Student: The target is the bacterial flagellar basal-body rod protein FlgC: MDFTSTLGISASGMDAQGQRLRIIAENLANQDTTGSTAGADPYRRKTISFQEAVDAEADDDENAANGVSVKEIGRDESDFQTRYDPSHPAADAKGYVKVSNVNTMVEVMDMREAERSYEANLNTMQITRSMLTRTLDLLK

The starting antibody Fv, numbered sequentially along each chain, is: VH: QVQLVQSGAEVKKPGASVKVSCKAFGYISRFQDIHWVRQAPGQGLEWVGWILLYFNVTNYAQKFQGRVTMTRDTSISTAYMELSRLRSDDTAVYYCARFSSATGAMDIWGQGTMVTVSS VL: DIQMTQSPSSVSASVGDRVTIACRASESNTRGLNWYQQRPGKAPQLLIYAASTLQSGVPSRFSGSGSGTDFTLTINSLQPEDFATYYCQQPYNPRATFGGGTKLEIK

The predicted pose of the binder on its target:
């Protein structure tokens, strides 16, 4: 394991958590997004899953990263809850409006975890770059 | 480094509303939440709520539900706290603070805004 | 909501003394506990997070310990600048709460 491999692993982790945060941001921005016509579906929560970069691509490379990449961006298929709001444009014939299946507190907790992981990768990258700089100075 | 600067002191009558601003200088993550904490004279710290600065997501202490509204203007990195139907026991210093996911704590605080509610 | 109980509410001590401040949470599921120092007329400042980790720049005479529902802040060899009010706080999830505070006064 060398400094270049460590930088690559940290960079992929930052990219993965950045994409996770982007999906979370979209879910939070649309948590109150309803349908525009009677009975229409609201915003459906997006999901993201990850895989090791090595699982799909590496065959024999000693520099194969234990990094991460996005496997899939999908949708949460759980049912929508409803609320009674008969004057709403998306209200059905009974006066109920479907609400997004985004759970705000779950998204916030996921956000906290992704943000912590992003900062951990950034710290590792900064330490590794400092060590690389010191090592290069010693070789001169 | 990050600095939070709050609006100036306010004097209000009972029944009025007050809106306190908190402007962030320096780098602020898109996912930054700002917390509001108040302190009545001679009293302890009381948590009011938080807002995600770049999203319309809030969480308020139960005591303040229905009277507090937290907003933001992302173009100027500013959070706001508005408290309505003021009472004399709302007299306090109101602080904004940055929550850090790395520490799990409020690591940077504004200077405070004194709000006085008197007849 | 998690209730935080601090004791004592005030303590008088001399420079060089050792002081211990206690904080109890109503529930054991707190993800650590934070300690803040507030000097007169100033905003609070973070001292300790995650029960025992000192914030950058905080002198080593401060220490935190505890887990579950019972936590302590210890100040070894008090200095003149340590006379302040100290607050414990459980981190938000989803709502933050503070202890009632402990005022540390010079004897």

Tutor: Every structure and every effect on binding discussed here is predicted by computation, not measured.

Student: Would VH L52D with VL Y92K make the binder better?

Tutor: Probably not; it is predicted to be far worse. In the starting design, VH Leu52 rests against target Met111, and VL Tyr92 against target Arg112. Charges may be unwelcome beside a greasy methionine and an already positive arginine, but the mutant has no reliable pose to confirm that. The start remains the parent sequence.

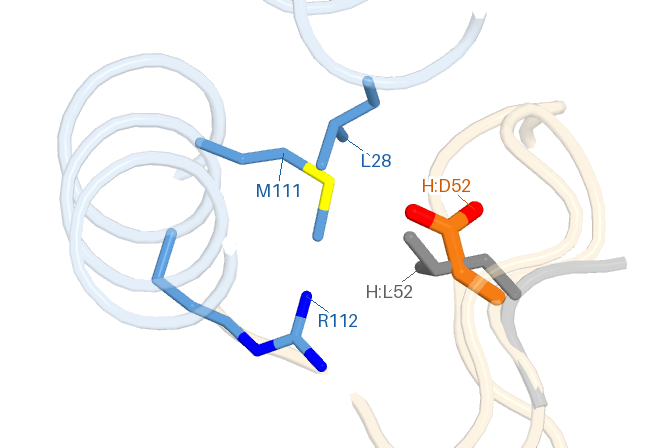
VH L52D is overlaid on the parent pose near target Leu28, Met111 and Arg112, with the old side chain gray, the new one orange and the target blue. In every panel, a dashed line is a polar contact in that particular model; the text goes by what most predictions agree on, which may be fewer bonds.

Student: Can VH S101R with VL N93M be regarded as beneficial?

Tutor: No, it is predicted to be highly detrimental, and is dropped. VH Ser101 hydrogen-bonds to target Glu115, while VL Asn93 only grazes target Met109. Arginine could pair with glutamate in principle, but may be too bulky here. The mutant cannot be placed confidently, so the cause stays uncertain.

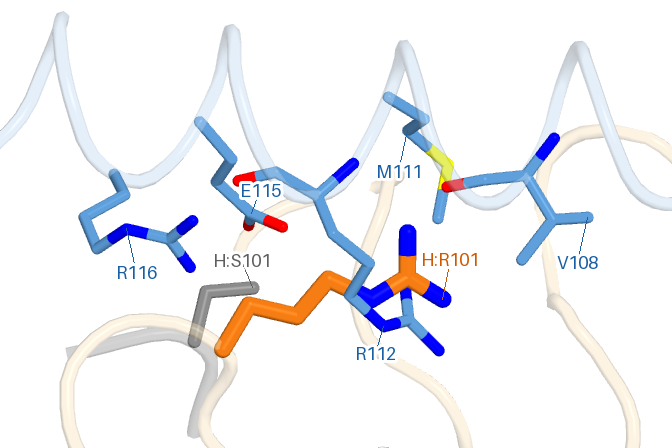
VH S101R is overlaid on the parent pose near target Arg112, Glu115 and Arg116.

Student: Does VH D33E/L52W with VL P94D reduce the binder's hold?

Tutor: Yes, the predicted hold is greatly reduced, so the parent sequence stays. There, VH Asp33 forms a salt bridge with target Arg112, while VH Leu52 and VL Pro94 meet target Met111 and Met105, respectively. Added bulk or charge could spoil those nonpolar contacts, but no dependable pose emerges and no single change can be blamed.

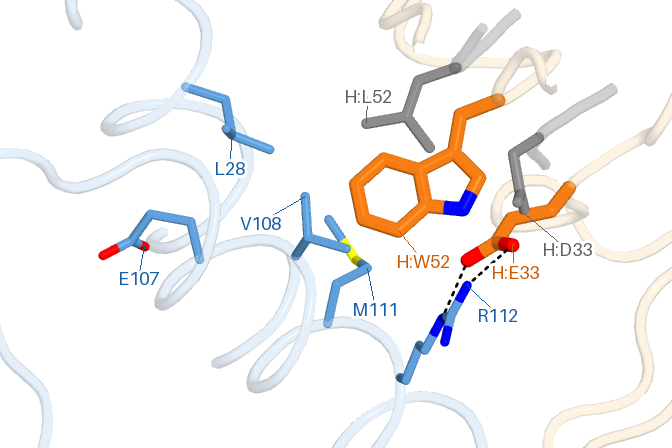
VH D33E/L52W is shown with target Leu28, Val108, Met111 and Arg112.

Student: Tell me if VH S100R with VL Y92G compromises binding.

Tutor: It doesn't; predicted binding strengthens, and this becomes the parent sequence. VH Ser100 has no steady partner, whereas arginine reaches target Glu119 to form a salt bridge. That plausibly outweighs losing the contact of VL Tyr92 with target Arg112, along with the hydrogen bonds from VH Ser29 and Ser101 to target Glu115.

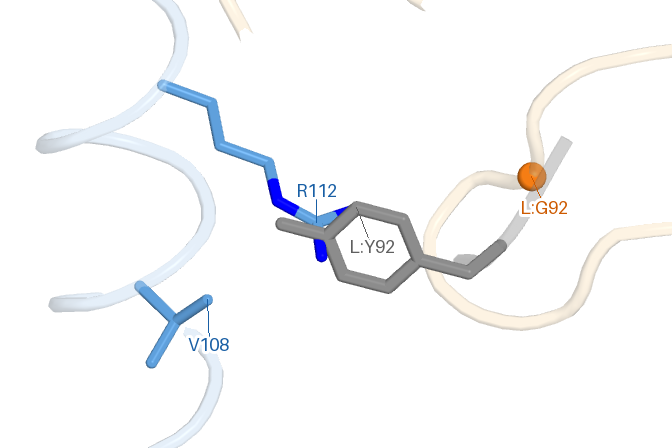
VL Y92G is shown with target Val108 and Arg112.

Student: Does VH R30Y/F31R weaken the interaction?

Tutor: Yes, the modelled interaction weakens, so neither change is kept. VH position 30 only brushes the target with either residue. VH Phe31 lies against target Leu21, Ala25, Met111 and Glu115; arginine adds a salt bridge to that glutamate but loses the alanine. This largely nonpolar patch seems to prefer the ring.

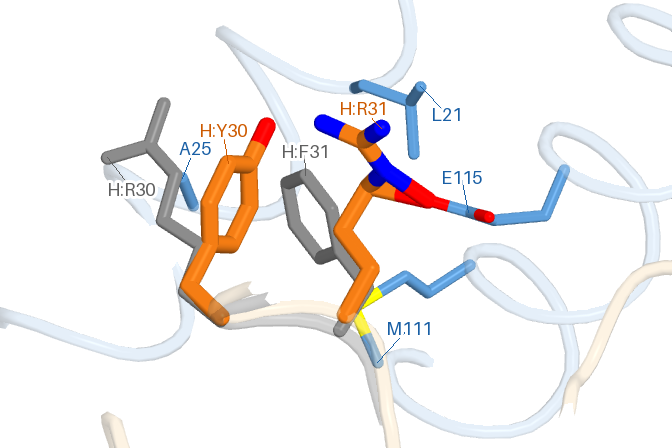
VH R30Y/F31R is shown with target Leu21, Ala25, Met111 and Glu115.

Student: Does VH R30V/F31P/D33P help or hurt?

Tutor: It hurts badly in the prediction, leaving no trustworthy pose, and is discarded. It removes both the VH Phe31 ring and the VH Asp33 charge that pairs with target Arg112. Two prolines may also distort CDR-H1 by restricting its backbone.

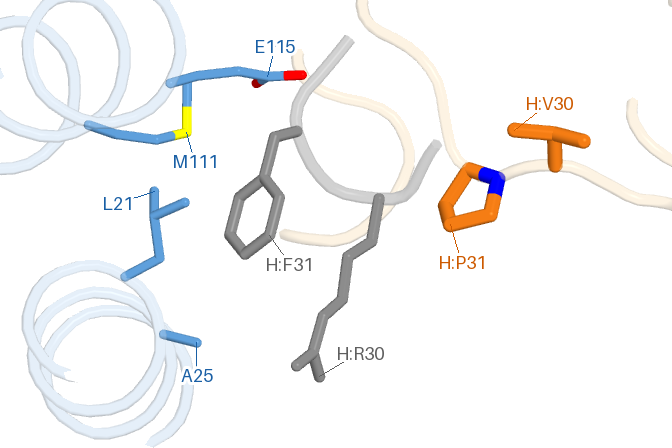
VH R30V/F31P is overlaid on the parent pose near target Leu21, Ala25, Met111 and Glu115.

Student: Would VH A102F with VL P91D/P94L make the binder better?

Tutor: Probably, yes; it is predicted to be better and becomes the parent sequence. VH Phe102 keeps alanine's contact with target Glu119 and extends to target Ala120. VL Asp91 forms a salt bridge with target Arg112, where proline has no lasting contact. VL Pro94 by now only skims target Met109, but leucine covers target Met105, Val108, Met109 and Arg112. Any of the three may contribute.

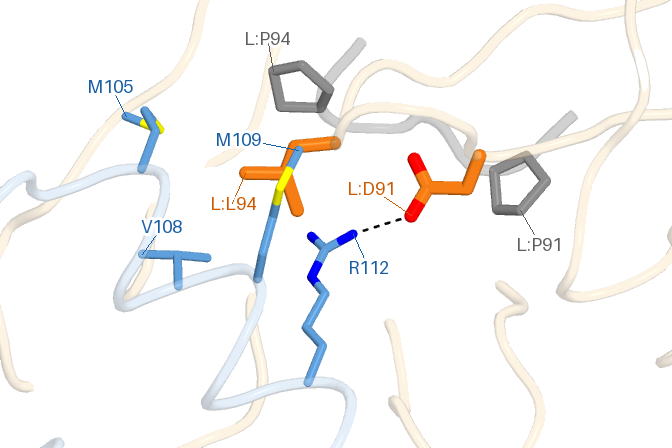
VL P91D/P94L is shown with target Met105, Val108, Met109 and Arg112.

Student: Can VH D33E with VL G92Y be regarded as beneficial?

Tutor: Yes, it is computed to be beneficial, and both changes carry forward. VH Glu33, one carbon longer than aspartate, keeps the salt bridge to target Arg112 and also reaches target Met111. The restored VL Tyr92, like the glycine, makes no steady contact, though it might influence the loop's shape. VH D33E also appears in the much poorer mutant with VH L52W and VL P94D, so its context seems to matter.

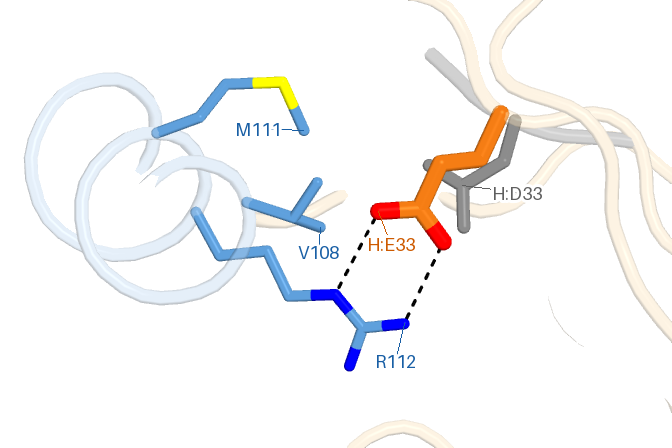
VH D33E is shown with target Val108, Met111 and Arg112.

Student: Does VH R30G/E33S with VL L94I loosen the binder's hold?

Tutor: Yes, the expected hold is far weaker, and the parent sequence stands. VL Ile94 touches the same residues as leucine, and VH Gly30 gives up only a glancing contact with target Ala25. The likeliest cause is VH Ser33, which is short and neutral, and loses both the salt bridge to target Arg112 and the contact with target Met111.

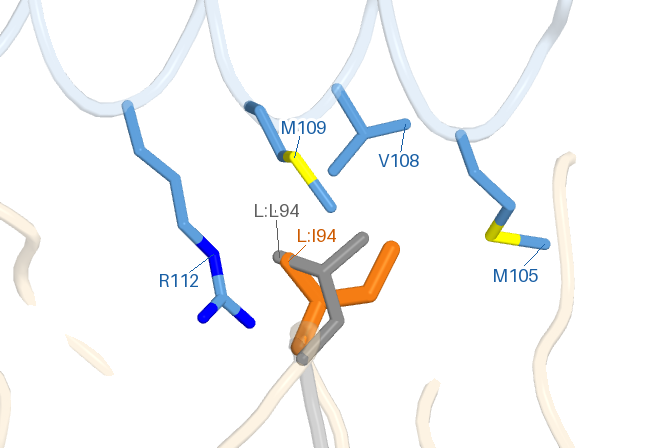
VL L94I is shown with target Met105, Val108, Met109 and Arg112.

Student: Tell me if VH F31Y/H35K/R100K compromises binding.

Tutor: Yes, predicted binding is compromised, so the mutant is set aside. VH Tyr31 hydrogen-bonds to the backbone of target Leu21 but loses target Ala25. VH His35 scarcely meets target Arg112, and lysine puts a like charge beside it. VH Lys100 fails to keep the salt bridge to target Glu119. These costs apparently exceed gains elsewhere, such as VH Asn59 meeting target Met105.

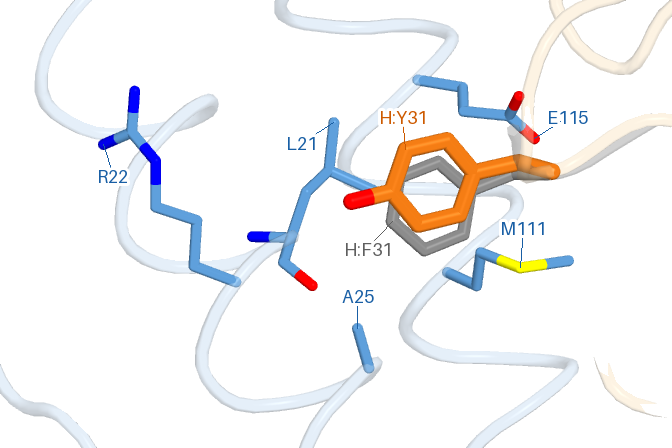
VH F31Y is shown with target Leu21, Arg22, Ala25 and Met111.

Student: Does VH F31I/S101G weaken the interaction?

Tutor: Yes, the computed interaction is weaker, and the parent sequence is retained. VH Ile31 keeps target Leu21 and Met111 but trades Ala25 for Glu115. VH Ser101 in this parent nestles against target Arg112 and Glu115, again hydrogen-bonding to the latter; glycine offers only a backbone hydrogen bond to it. VH Glu33 also slips off target Met111, suggesting a looser fit overall.

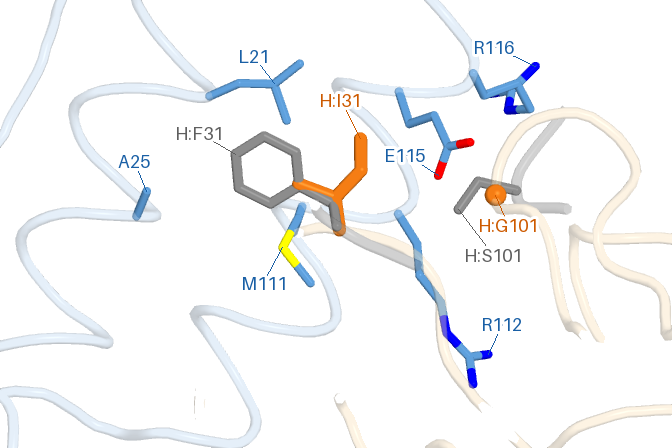
VH F31I/S101G is shown with target Leu21, Ala25, Met111, Arg112 and Glu115.

Student: Does VH F31R/W50T/S101W help or hurt?

Tutor: It is predicted to hurt greatly, and is not kept. VH Arg31 pairs with target Glu115 but abandons target Leu21, Ala25 and Met111. VH Thr50 loses tryptophan's contacts with target Met105 and Val108. VH Trp101 gains target Met111 but lacks serine's hydrogen bond, while VH Leu52 and Phe55 lose target Met111 and Ala25, respectively. The loss of so much nonpolar packing is a plausible cause.

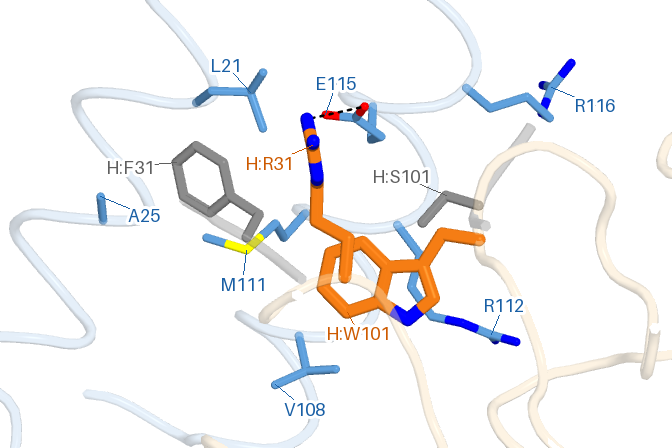
VH F31R/S101W is shown with target Leu21, Ala25, Met111, Arg112 and Glu115.

Student: Would VH F99Y/F102T make the binder better?

Tutor: Probably not; predicted binding looks about the same, so the parent sequence stays. VH Tyr99 lies against target Arg112 as phenylalanine does, and adds a hydrogen bond to it. VH Thr102 keeps target Glu119 but loses target Ala120, and the VH Arg100 salt bridge disappears. The gain and losses may cancel.

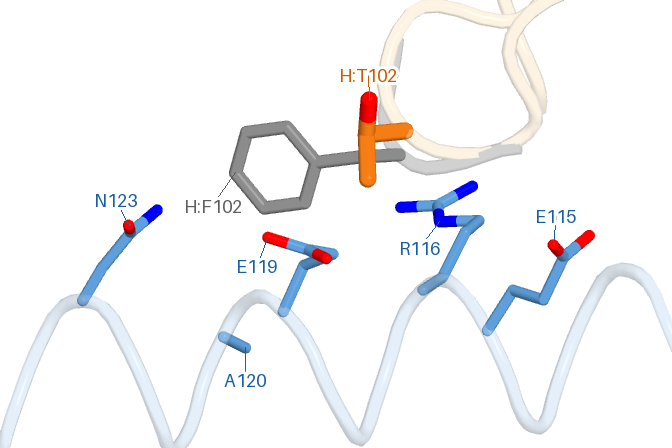
VH F102T is shown with target Glu119, Ala120 and Asn123.

Student: Can VH E33W with VL L94E be regarded as beneficial?

Tutor: No, it is predicted to be severely detrimental. VH Trp33 touches target Val108 and Arg112 and hydrogen-bonds to target Glu115, but cannot form a salt bridge. VL Glu94 supplies one to target Arg112, yet loses target Met105 and Val108. VL Arg31 also ends up against target Arg112, a like charge. The acidic and nonpolar positions do not appear interchangeable.

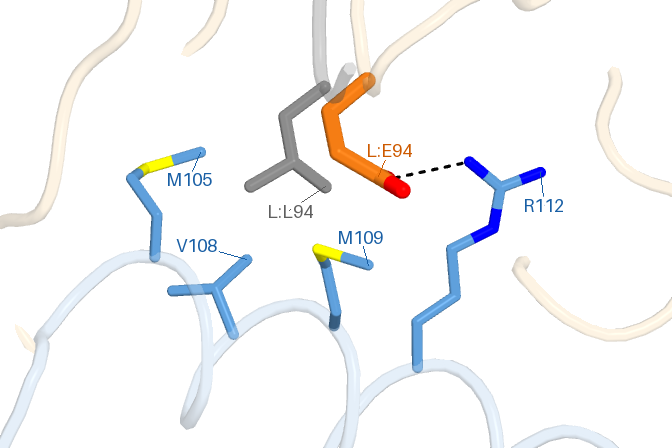
VL L94E is shown with target Met105, Val108, Met109 and Arg112.

Student: Which design ranks highest overall?

Tutor: The one carrying VH D33E/S100R/A102F and VL P91D/P94L. It is predicted to be far better than the start, with a confidently modelled interface: VH: QVQLVQSGAEVKKPGASVKVSCKAFGYISRFQEIHWVRQAPGQGLEWVGWILLYFNVTNYAQKFQGRVTMTRDTSISTAYMELSRLRSDDTAVYYCARFRSFTGAMDIWGQGTMVTVSS VL: DIQMTQSPSSVSASVGDRVTIACRASESNTRGLNWYQQRPGKAPQLLIYAASTLQSGVPSRFSGSGSGTDFTLTINSLQPEDFATYYCQQDYNLRATFGGGTKLEIK

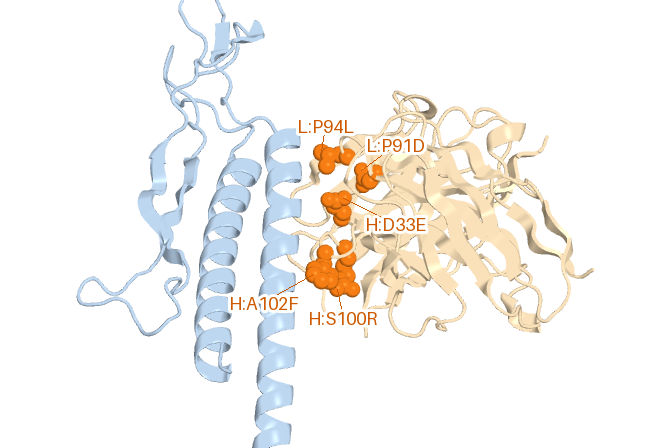
The final complex is shown with the target pale blue, the binder pale orange and the side chains that differ from the start as orange spheres.

Student: What does this target want from a binder?

Tutor: The predictions favor acidic side chains at VH 33 and VL 91 around target Arg112, with an aromatic ring at VH 99 alongside. They favor nonpolar cover for the nearby helix surfaces: VH Phe31 on target Leu21, Ala25 and Met111, supported by VH Leu52 and Phe55, and VH Trp50 and VL Leu94 on target Met105 and Val108. In CDR-H3, small polar VH Ser101 suits target Glu115, while VH Arg100 and Phe102 suit the area around target Glu119, though that edge seems more forgiving.

Mutants fare worse when they put charges at VH 31, VH 52 or VL 94, remove the acid at VH 33, bring lysine near target Arg112, or add prolines to CDR-H1. Because the changes come in groups, each single-position preference remains an inference.